Nanobody mutations against an iron-sulfur cluster assembly accessory protein

The starting design is a 123-residue nanobody with no well-defined position on its target, an iron-sulfur cluster assembly accessory protein from a Betaproteobacteria bacterium. Every structure here, and every gain, loss or tie, is a computational estimate rather than a measurement.

Target: MITITQNAAERIRQSATESGMESPVLRVAAKPAADGTLEFGMGFDQERPGDTTVKLDGIVVVVAEPSREYVEGTRIDFVEMEPGDFRFIFAPAGEAGEP

Starting design: QVQLVESGGGLVQAGGSLRLSCAASGATLSIQTVTWFRQAPGKEREFVAAVNRSGGSTTYLPSVKGRFTISRDNAKNTVYLQMSSLKPEDTAVYYCGGSRWLNPPPFDDEDYWGQGTQVTVSS

Here is the predicted structure of the unmutated complex.
């Protein structure tokens, strides 16, 4: 199950509003990299046949079949890495005692 | 359709400064991230800097951090790369790319590309 923090959800909703979207759909994708780590991406898209759809903090999130196993247990957060340097991160669930 | 046009390149002496502009037109609401890349002769294209739509998230190549600043003017649909303390190794064609992804990848998988602007730093 994907989880999303309040910080990340608010930033995603703000990005949708800035882009003029009334009913944004967030696509989350993941694939293994050559070094065995996971590469993640997320962006606005449409629902497609075969997607797994969940609603997280008011955001409709879709995951295509090939990504489904890789996004399982991932927490999406929006954090300040350095002053003025904000990034979305994808981390294993449970880092702060999350389910 | 989105078009990206770079400008502001030129010849400058080492230690000098230039400001590059990346002007976007067309259906620009789809662009979430703007990234500057550069490609020197005989080398692979490399990431330089990225900024998100709001301007609140920036990322830099370590070798340019502290010398280059990326910024965004959404009213003008334009992203700037202020380059200072330029070195001969900064010589390259600079490209801007636009992506629909909210998390900017450190690779050249952009949805839209400009045609590039030459920056030449003489010693």
């Amino acid at each position: 199950m994907i989880t999303i923090t309040q910080n990340a959800a608010e930033r995603i909703r703000q990005s949708a509003t800035e882009s003029g979207m009334e009913s944004p759909v967030l696509r989350v994708a993941a694939k293994p990299a050559a070094d065995g780590t996971l590469e993640f991406g997320m962006g606005f898209d449409q629902e497609r046949p075969g997607d797994t759809t969940v609603k997280l903090d008011g955001i409709v999130v879709v995951v295509a079949e090939p990504s489904r196993e890789y996004v399982e247990g991932t927490r999406i957060d929006f954090v300040e890495m350095e002053p003025g340097d904000f990034r979305f991160i994808f981390a294993p669930a449970g880092e702060a005692g999350e389910p | 359709q989105v078009q990206l046009v770079e400008s502001g390149g030129g010849l400058v002496q080492a230690g000098g400064s230039l400001r590059l502009s990346c002007a976007a037109s067309g259906a620009t609401l789809s662009i979430q991230t703007v990234t500057w890349f550069r490609q020197a002769p005989g080398k692979e294209r490399e990431f330089v800097a990225a900024v998100n739509r709001s301007g609140g998230s920036t990322t830099y190549l370590p070798s340019v951090k502290g010398r280059f600043t990326i910024s965004r003017d959404n009213a003008k649909n334009t992203v700037y790369l202020q380059m200072s303390s330029l070195k001969p190794e900064d010589t390259a064609v600079y490209y801007c790319g636009g992506s629909r992804w909210l998390n900017p990848p450190p690779f050249d998988d952009e949805d839209y590309w400009g045609q590039g602007t030459q920056v030449t730093v003489s010693s």

Numbering is sequential along each chain, not by an antibody scheme. All mutations are in the nanobody, whose binding loops are CDR1, CDR2 and CDR3. Each design is made from, and compared with, the best so far, called the parent sequence.

1. Problem: Leu102, in CDR3, has no assignable contacts in the starting design. What does Leu102→Ser do? Solution: Predicted binding is weaker, so the leucine stays. Neither design docks reliably, leaving no contacts to explain the difference.

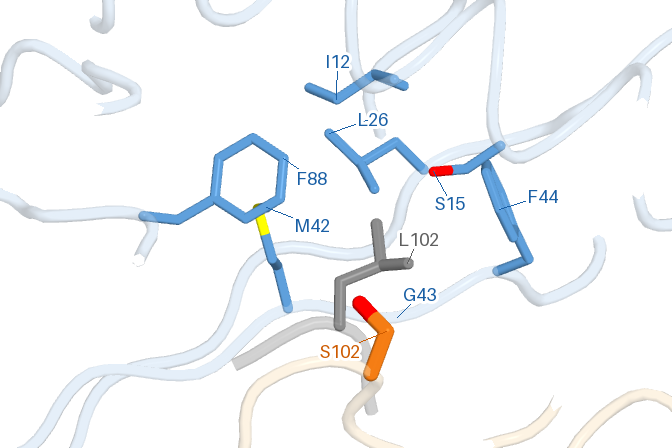
Leu102→Ser near target Met42, Phe44 and Phe88, with the old side chain gray, the new one orange and target residues blue. Each close-up shows one of several predicted models, with close polar atoms joined by dashes; the text goes by what most predictions agree on, which may be fewer bonds.

2. Problem: Gly55, in CDR2, has no side chain and no established partner. How does Gly55→Tyr fare? Solution: It scores far above the start and becomes the parent sequence. The nanobody now has a defined position, with Tyr55 resting against the target's helical Arg11 and strand residues Phe78 and Phe88. The ring probably anchors the loop by covering nonpolar surface.

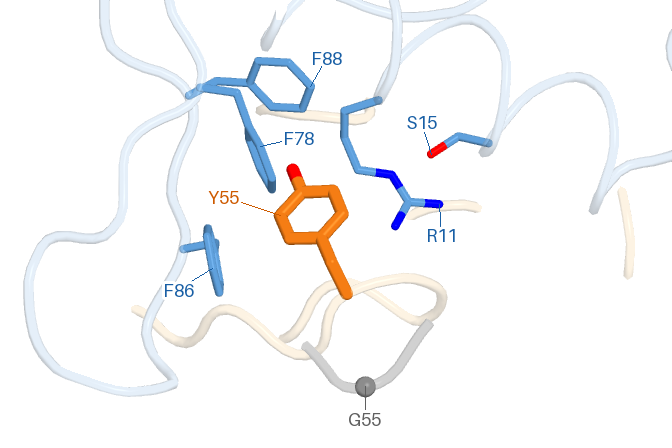
Gly55→Tyr with target Arg11, Phe78 and Phe88.

3. Problem: Trp101, in CDR3, lies on target Ala29, Gly41, Met42 and Gly43. What follows from Trp101→Phe? Solution: The modelled interaction gets much weaker, and the docking becomes uncertain. Alanine and glycines leave a flat stretch of strand exposed, which tryptophan's double ring plausibly covers better than a single ring.

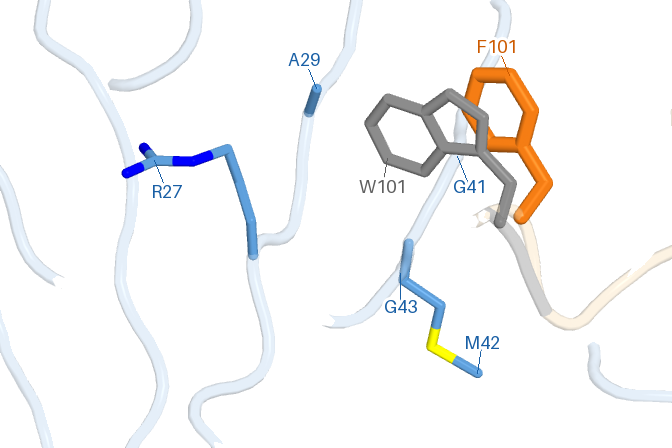
Trp101→Phe with target Ala29 and Gly41 to Gly43.

4. Problem: Ser54 hydrogen-bonds to target Arg11 and Glu18, beside Tyr55 on its aromatic patch. In CDR3, Asn103 makes a backbone hydrogen bond with target Met42 and touches Phe90. What is the effect of Ser54→Ala/Tyr55→Ile/Asn103→Leu? Solution: The design is far less likely to bind, by the model, and has no dependable placement. Losing the tyrosine ring is a plausible cause, but the three mutations cannot be separated.

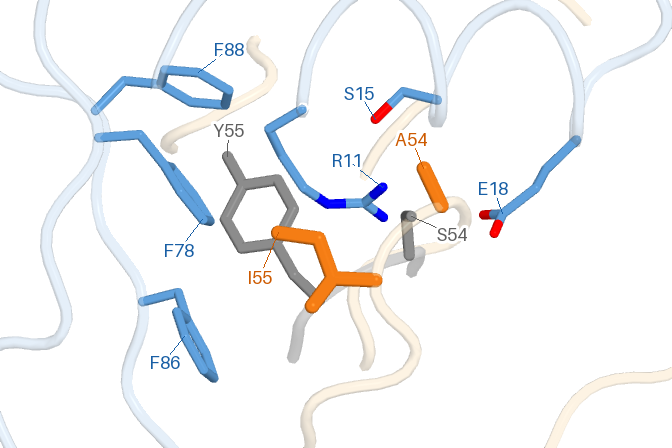
Ser54→Ala and Tyr55→Ile with target Arg11, Glu18, Phe78 and Phe88.

5. Problem: Ser57, in CDR2, hydrogen-bonds to target Arg87. Leu102 pairs backbones with target Met42 and contacts Met42 and Phe44, while Phe107, in CDR3, covers target Ala29 to Lys31 and Glu39. What about Ser57→Leu/Leu102→Pro/Phe107→Tyr? Solution: Predicted binding is much weaker, with no settled position. Proline lacks a backbone NH and could disrupt the pairing, though the other mutations may contribute.

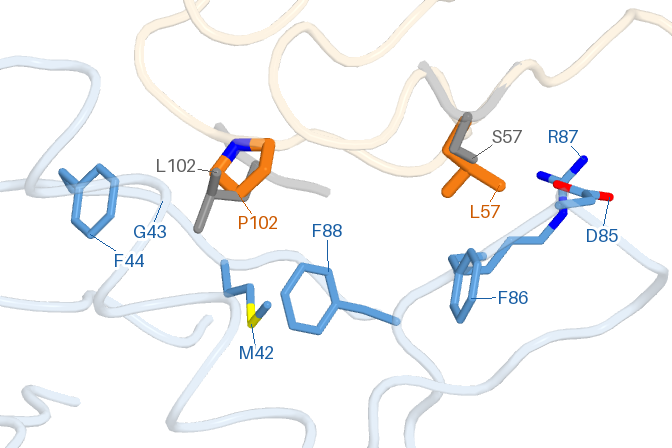
Leu102→Pro and Ser57→Leu, overlaid on the parent's pose, with target Met42, Phe44 and Arg87.

6. Problem: Tyr55 sits on target Arg11, Phe78 and Phe88, and both Leu102 and Asn103 bond to the backbone of target Met42. How does Tyr55→Thr/Leu102→Ile/Asn103→Asp compare? Solution: It scores far below the parent sequence and docks unreliably. It removes a ring, moves a branch next to the backbone and adds a charge, any of which could be responsible.

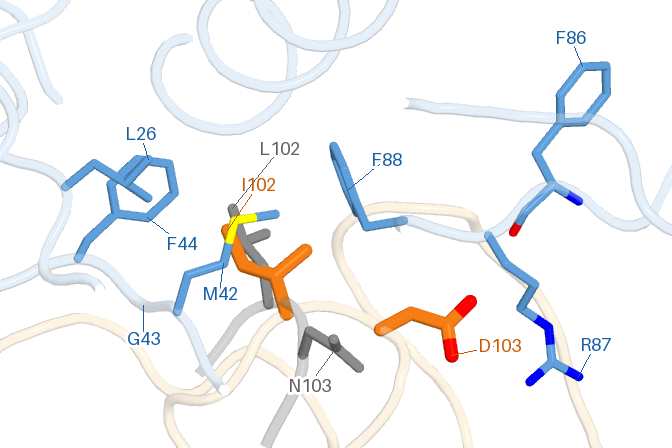
Leu102→Ile and Asn103→Asp with target Met42, Phe44 and Phe88.

7. Problem: Ser54 bonds to target Arg11 and Glu18. In CDR3, Arg100 hydrogen-bonds to the backbone of target Phe44, forms a salt bridge with Asp45 and lies near the like-charged Arg48; Glu110 has no steady partner. What does Ser54→Gly/Arg100→Lys/Glu110→Ile do? Solution: The modelled interaction gets stronger, and this becomes the parent sequence. Gly54 only grazes the helix, Ile110 stays free, and Lys100 keeps the salt bridge, still near Arg48, but releases Phe44. Asn103 trades its backbone pairing for side-chain bonds to the backbone of target Phe40 and Met42. CDR3 may settle more comfortably, but no single mutation can be credited.

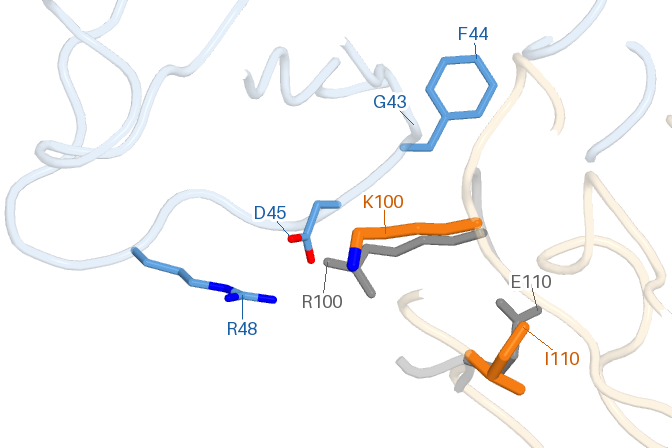
Arg100→Lys and Glu110→Ile with target Phe44, Asp45 and Arg48.

8. Problem: Asn103 now bonds to the backbone of target Phe40 and Met42 and touches Phe90. What happens with Asn103→Ser? Solution: By the model, the design is less likely to bind. Ser103 merely brushes the strand, and Trp101 and Phe107 lose some packing. Serine seems too short to replace the amide's hydrogen bonds.

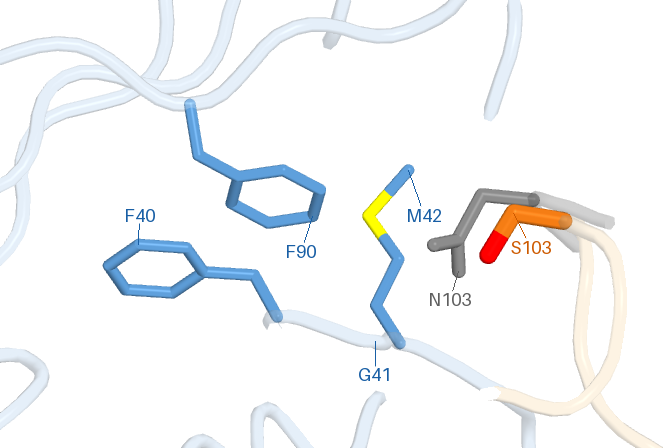
Asn103→Ser with target Phe40, Met42 and Phe90.

9. Problem: In CDR1, Leu29 and Gln32 both hydrogen-bond to target Ser19, and Gln32 also contacts Phe44. Trp101 covers the flat strand patch. How does Leu29→Ser/Gln32→Ser/Trp101→Tyr fare? Solution: Predicted binding is much weaker. Ser29 hardly reaches the target, Ser32 has no steady contact, and Tyr101 keeps only target Gly41 and Met42. Although Leu102 gains target Phe88, the smaller side chains probably leave too little contact overall.

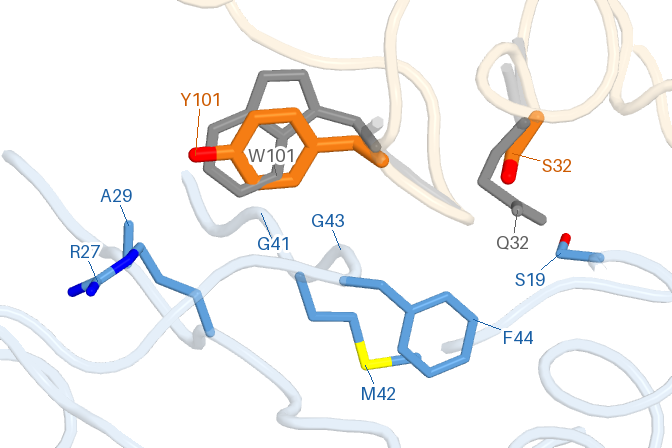
Trp101→Tyr and Gln32→Ser with target Ser19, Ala29, Gly41, Met42 and Phe44.

10. Problem: Leu102 pairs backbones with target Met42 and nestles against Met42 and Phe44. What does Leu102→Val do alone? Solution: The design scores far below the parent sequence, and its placement becomes uncertain. Valine is nonpolar too, but shorter and branched closer to the backbone, so reach and shape appear to matter.

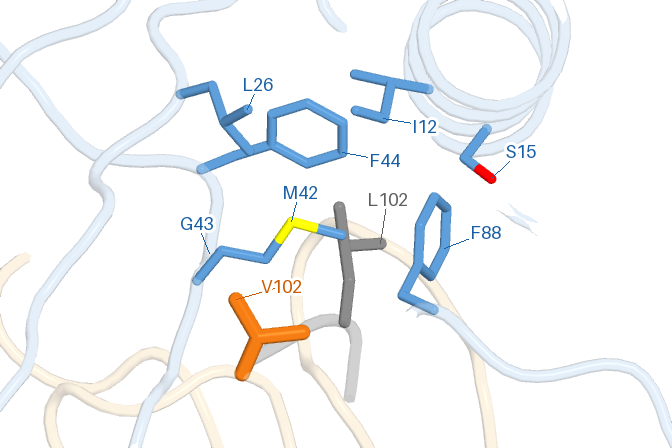
Leu102→Val with target Leu26, Met42, Phe44 and Phe88.

11. Problem: With those same contacts to target Met42 and Phe44, what follows from Leu102→Pro alone? Solution: The modelled interaction gets much weaker, with no reliable docking. Proline probably compromises both side-chain packing and backbone pairing. It could by itself account for the result of design 5.

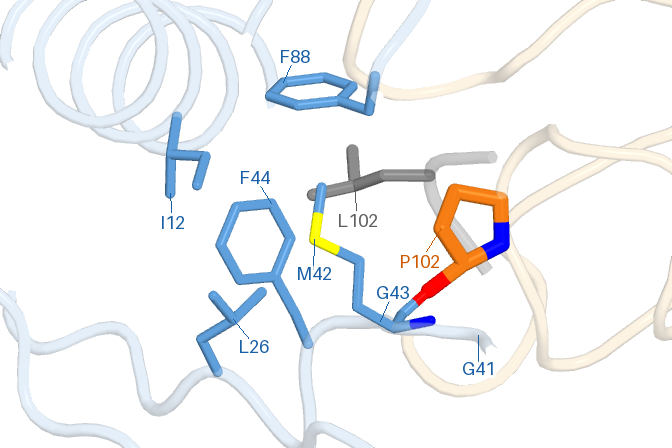
Leu102→Pro with target Gly41, Met42 and Phe44.

12. Problem: Ser57 bonds to target Arg87, Leu102 holds Met42 and Phe44, and Phe107 spans target Ala29 to Lys31 and Glu39 to Gly41. What is the effect of Ser57→Ala/Leu102→Ala/Phe107→Ile? Solution: Binding is far less likely, by the model, and no clear position emerges. Shortening Leu102 is a reasonable suspect given design 10, but is not isolated here.

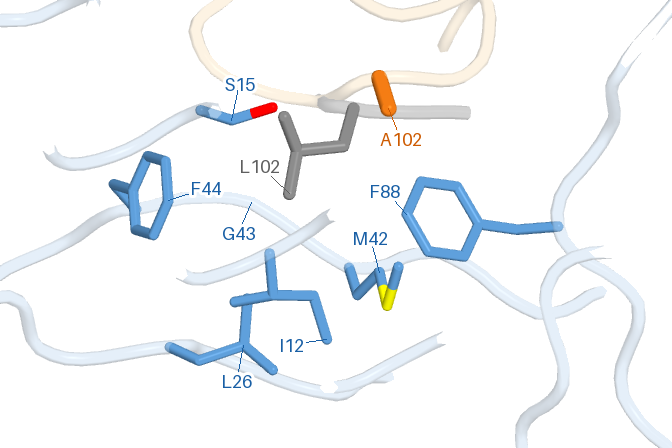
Leu102→Ala, overlaid on the parent's pose, with target Leu26, Met42 and Phe44.

13. Problem: Gln32 hydrogen-bonds to target Ser19 and leans on Phe44. What about Gln32→Gly? Solution: Predicted binding is much weaker, and the nanobody loses its defined placement. Glutamine seems to link the target's helix and strand through its polar tip and long stem. Glycine offers neither and may also loosen CDR1.

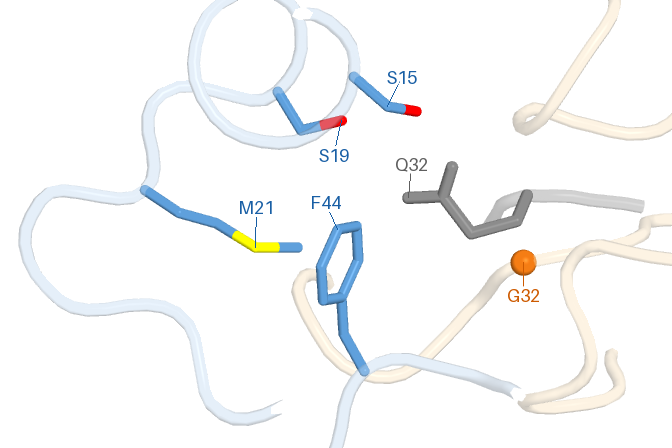
Gln32→Gly with target Ser19 and Phe44.

14. Problem: Leu29 contacts target Ser19, Thr59 in CDR2 grazes target Arg87, and Leu102 engages target Met42 and Phe44. How does Leu29→Ile/Thr59→Tyr/Leu102→Val compare? Solution: It scores far below the parent sequence. Ile29 touches target Ser19 and Gly20 without the backbone bond, and Tyr59 lies against Arg87. Val102 keeps the Met42 pairing but exchanges Phe44 for Phe88. The added contacts apparently cannot offset valine, which was costly alone.

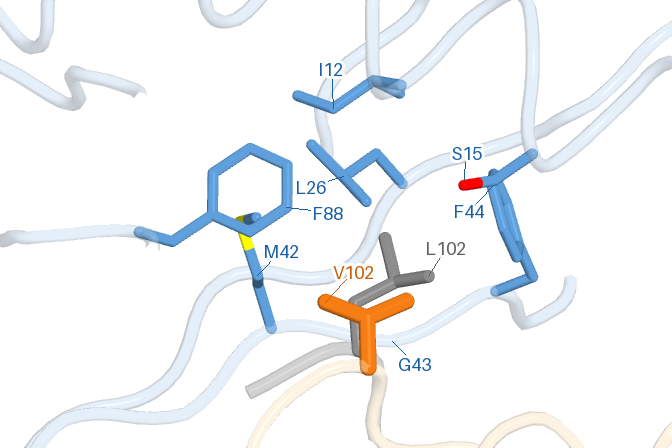
Leu102→Val with target Met42, Phe44 and Phe88.

15. Problem: Asn103 offers its amide to the backbone of target Phe40 and Met42. What does Asn103→Gln do? Solution: The modelled interaction gets weaker. Gln103 only skims target Phe40 to Met42, Phe88 and Phe90, and the hydrogen bonds disappear. With shorter serine also scoring lower, the likely requirement is an amide at asparagine's length.

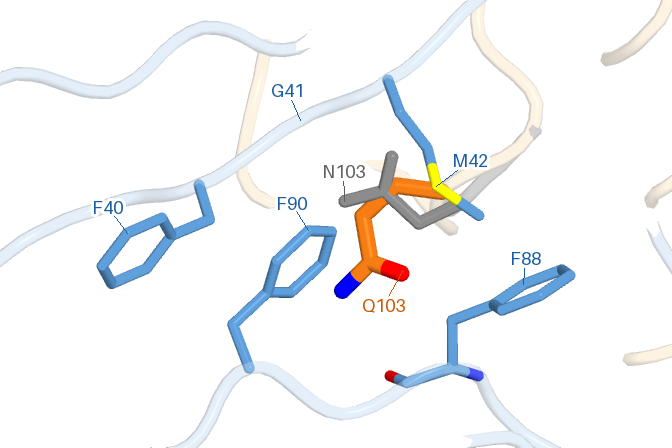
Asn103→Gln with target Phe40, Met42, Phe88 and Phe90.

16. Problem: Gln32 touches target Ser19 and Phe44, Tyr55 contacts target Arg11, Phe78, Phe86 and Phe88, and Phe107 covers the patch around target Lys31 and Glu39. What happens with Gln32→Leu/Tyr55→Arg/Phe107→Tyr? Solution: The design is much less likely to bind, by the model, and docks unreliably. Leu32 cannot make a side-chain hydrogen bond, and Arg55 might repel target Arg11, but their shares are unknown.

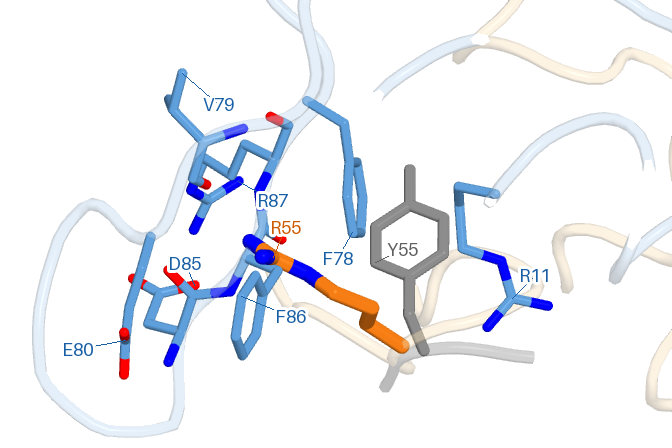
Tyr55→Arg, overlaid on the parent's pose, with target Arg11, Phe78 and Phe86.

17. Problem: Leu29 and Gln32 meet target Ser19, while Tyr55 occupies the target's phenylalanine patch. How does Leu29→Ser/Gln32→Phe/Tyr55→Gly fare? Solution: Predicted binding is much weaker, without a trustworthy position. Undoing the mutation from design 2 may be enough to explain this, though the CDR1 changes could add to it.

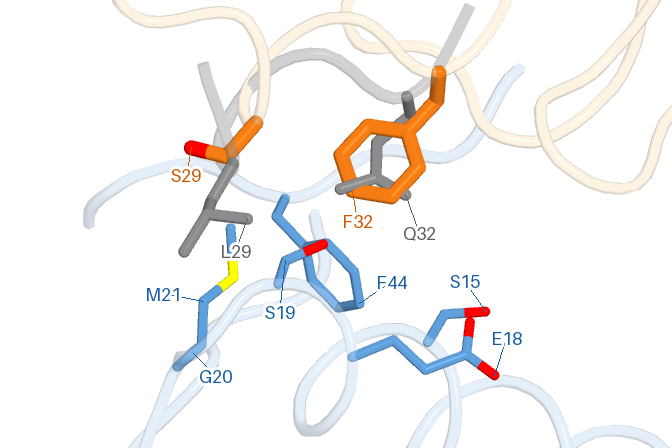
Gln32→Phe and Leu29→Ser with target Ser19 and Phe44.

18. Problem: Pro106, in CDR3, rests against target Glu39. What follows from Pro106→Gln? Solution: It scores far below the parent sequence. Gln106 makes only glancing contact with target Glu39 and Phe40, and Leu29 loses its backbone bond to Ser19. These changes seem small for such a drop, so proline's rigidity may be helping to shape the loop.

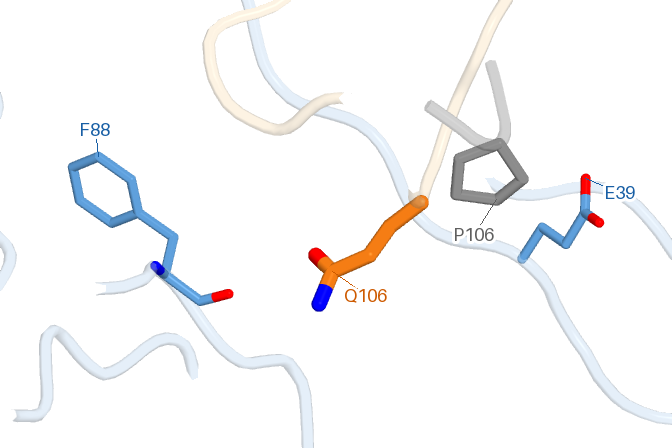
Pro106→Gln with target Glu39 and Phe88.

19. Problem: Phe107 spreads across target Ala29 to Lys31 and Glu39 to Gly41. What does Phe107→Ala do? Solution: Predicted binding is stronger, and the mutation is kept. Ala107 has no steady contact, but CDR2 gains several: Ser57 packs against target Phe86, Thr58 pairs backbones with Gly84, and Thr59 hydrogen-bonds to Asp85. The Leu29 bond to target Ser19, the Thr58 bond to Arg87 and Leu102's packing on Met42 are lost. Removing bulk may let the nanobody shift into a better overall fit.

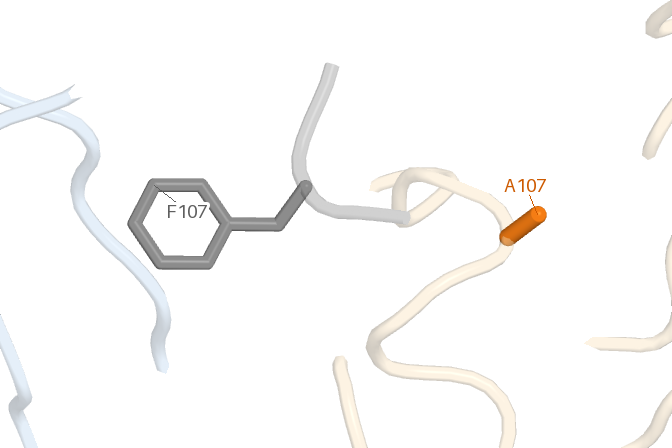
Phe107→Ala, with the earlier binder overlaid on the new pose and no target residue near enough to draw.

Design 19 is the overall best. It carries Ser54→Gly/Gly55→Tyr/Arg100→Lys/Phe107→Ala/Glu110→Ile, scores far above the start and has a confidently predicted interface.

Final design: QVQLVESGGGLVQAGGSLRLSCAASGATLSIQTVTWFRQAPGKEREFVAAVNRGYGSTTYLPSVKGRFTISRDNAKNTVYLQMSSLKPEDTAVYYCGGSKWLNPPPADDIDYWGQGTQVTVSS

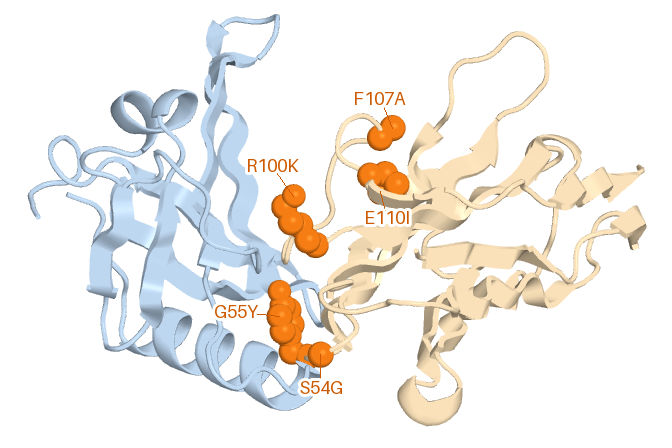
The final complex, with the target pale blue, the nanobody pale orange and side chains that differ from the start as orange spheres.

Against this target, the predictions favor tyrosine at nanobody position 55, on target Arg11, Phe78 and Phe88, and tryptophan at 101, over target Ala29 and Gly41 to Gly43. They favor leucine at 102, pairing backbones with target Met42 and reaching Phe88, and glutamine at 32, linking target Ser19 and Phe44. Asparagine is preferred at 103, although in the final model its partners have shifted to target Arg87 and Phe88.

Polar contacts surround this core. Nanobody Ser57, Thr58 and Thr59 hydrogen-bond along target Gly84 to Arg87, and Lys100 touches target Asp45. Framework Lys65 and CDR3 Asp109 form salt bridges with target Glu82 and Lys31, respectively, though neither is tested by mutation.

The predictions argue against smaller rings at 101, valine or proline at 102, glycine at 32, serine or glutamine at 103, and glutamine in place of Pro106. At 107 they favor small alanine over phenylalanine, so a side chain with many contacts is not necessarily one to keep.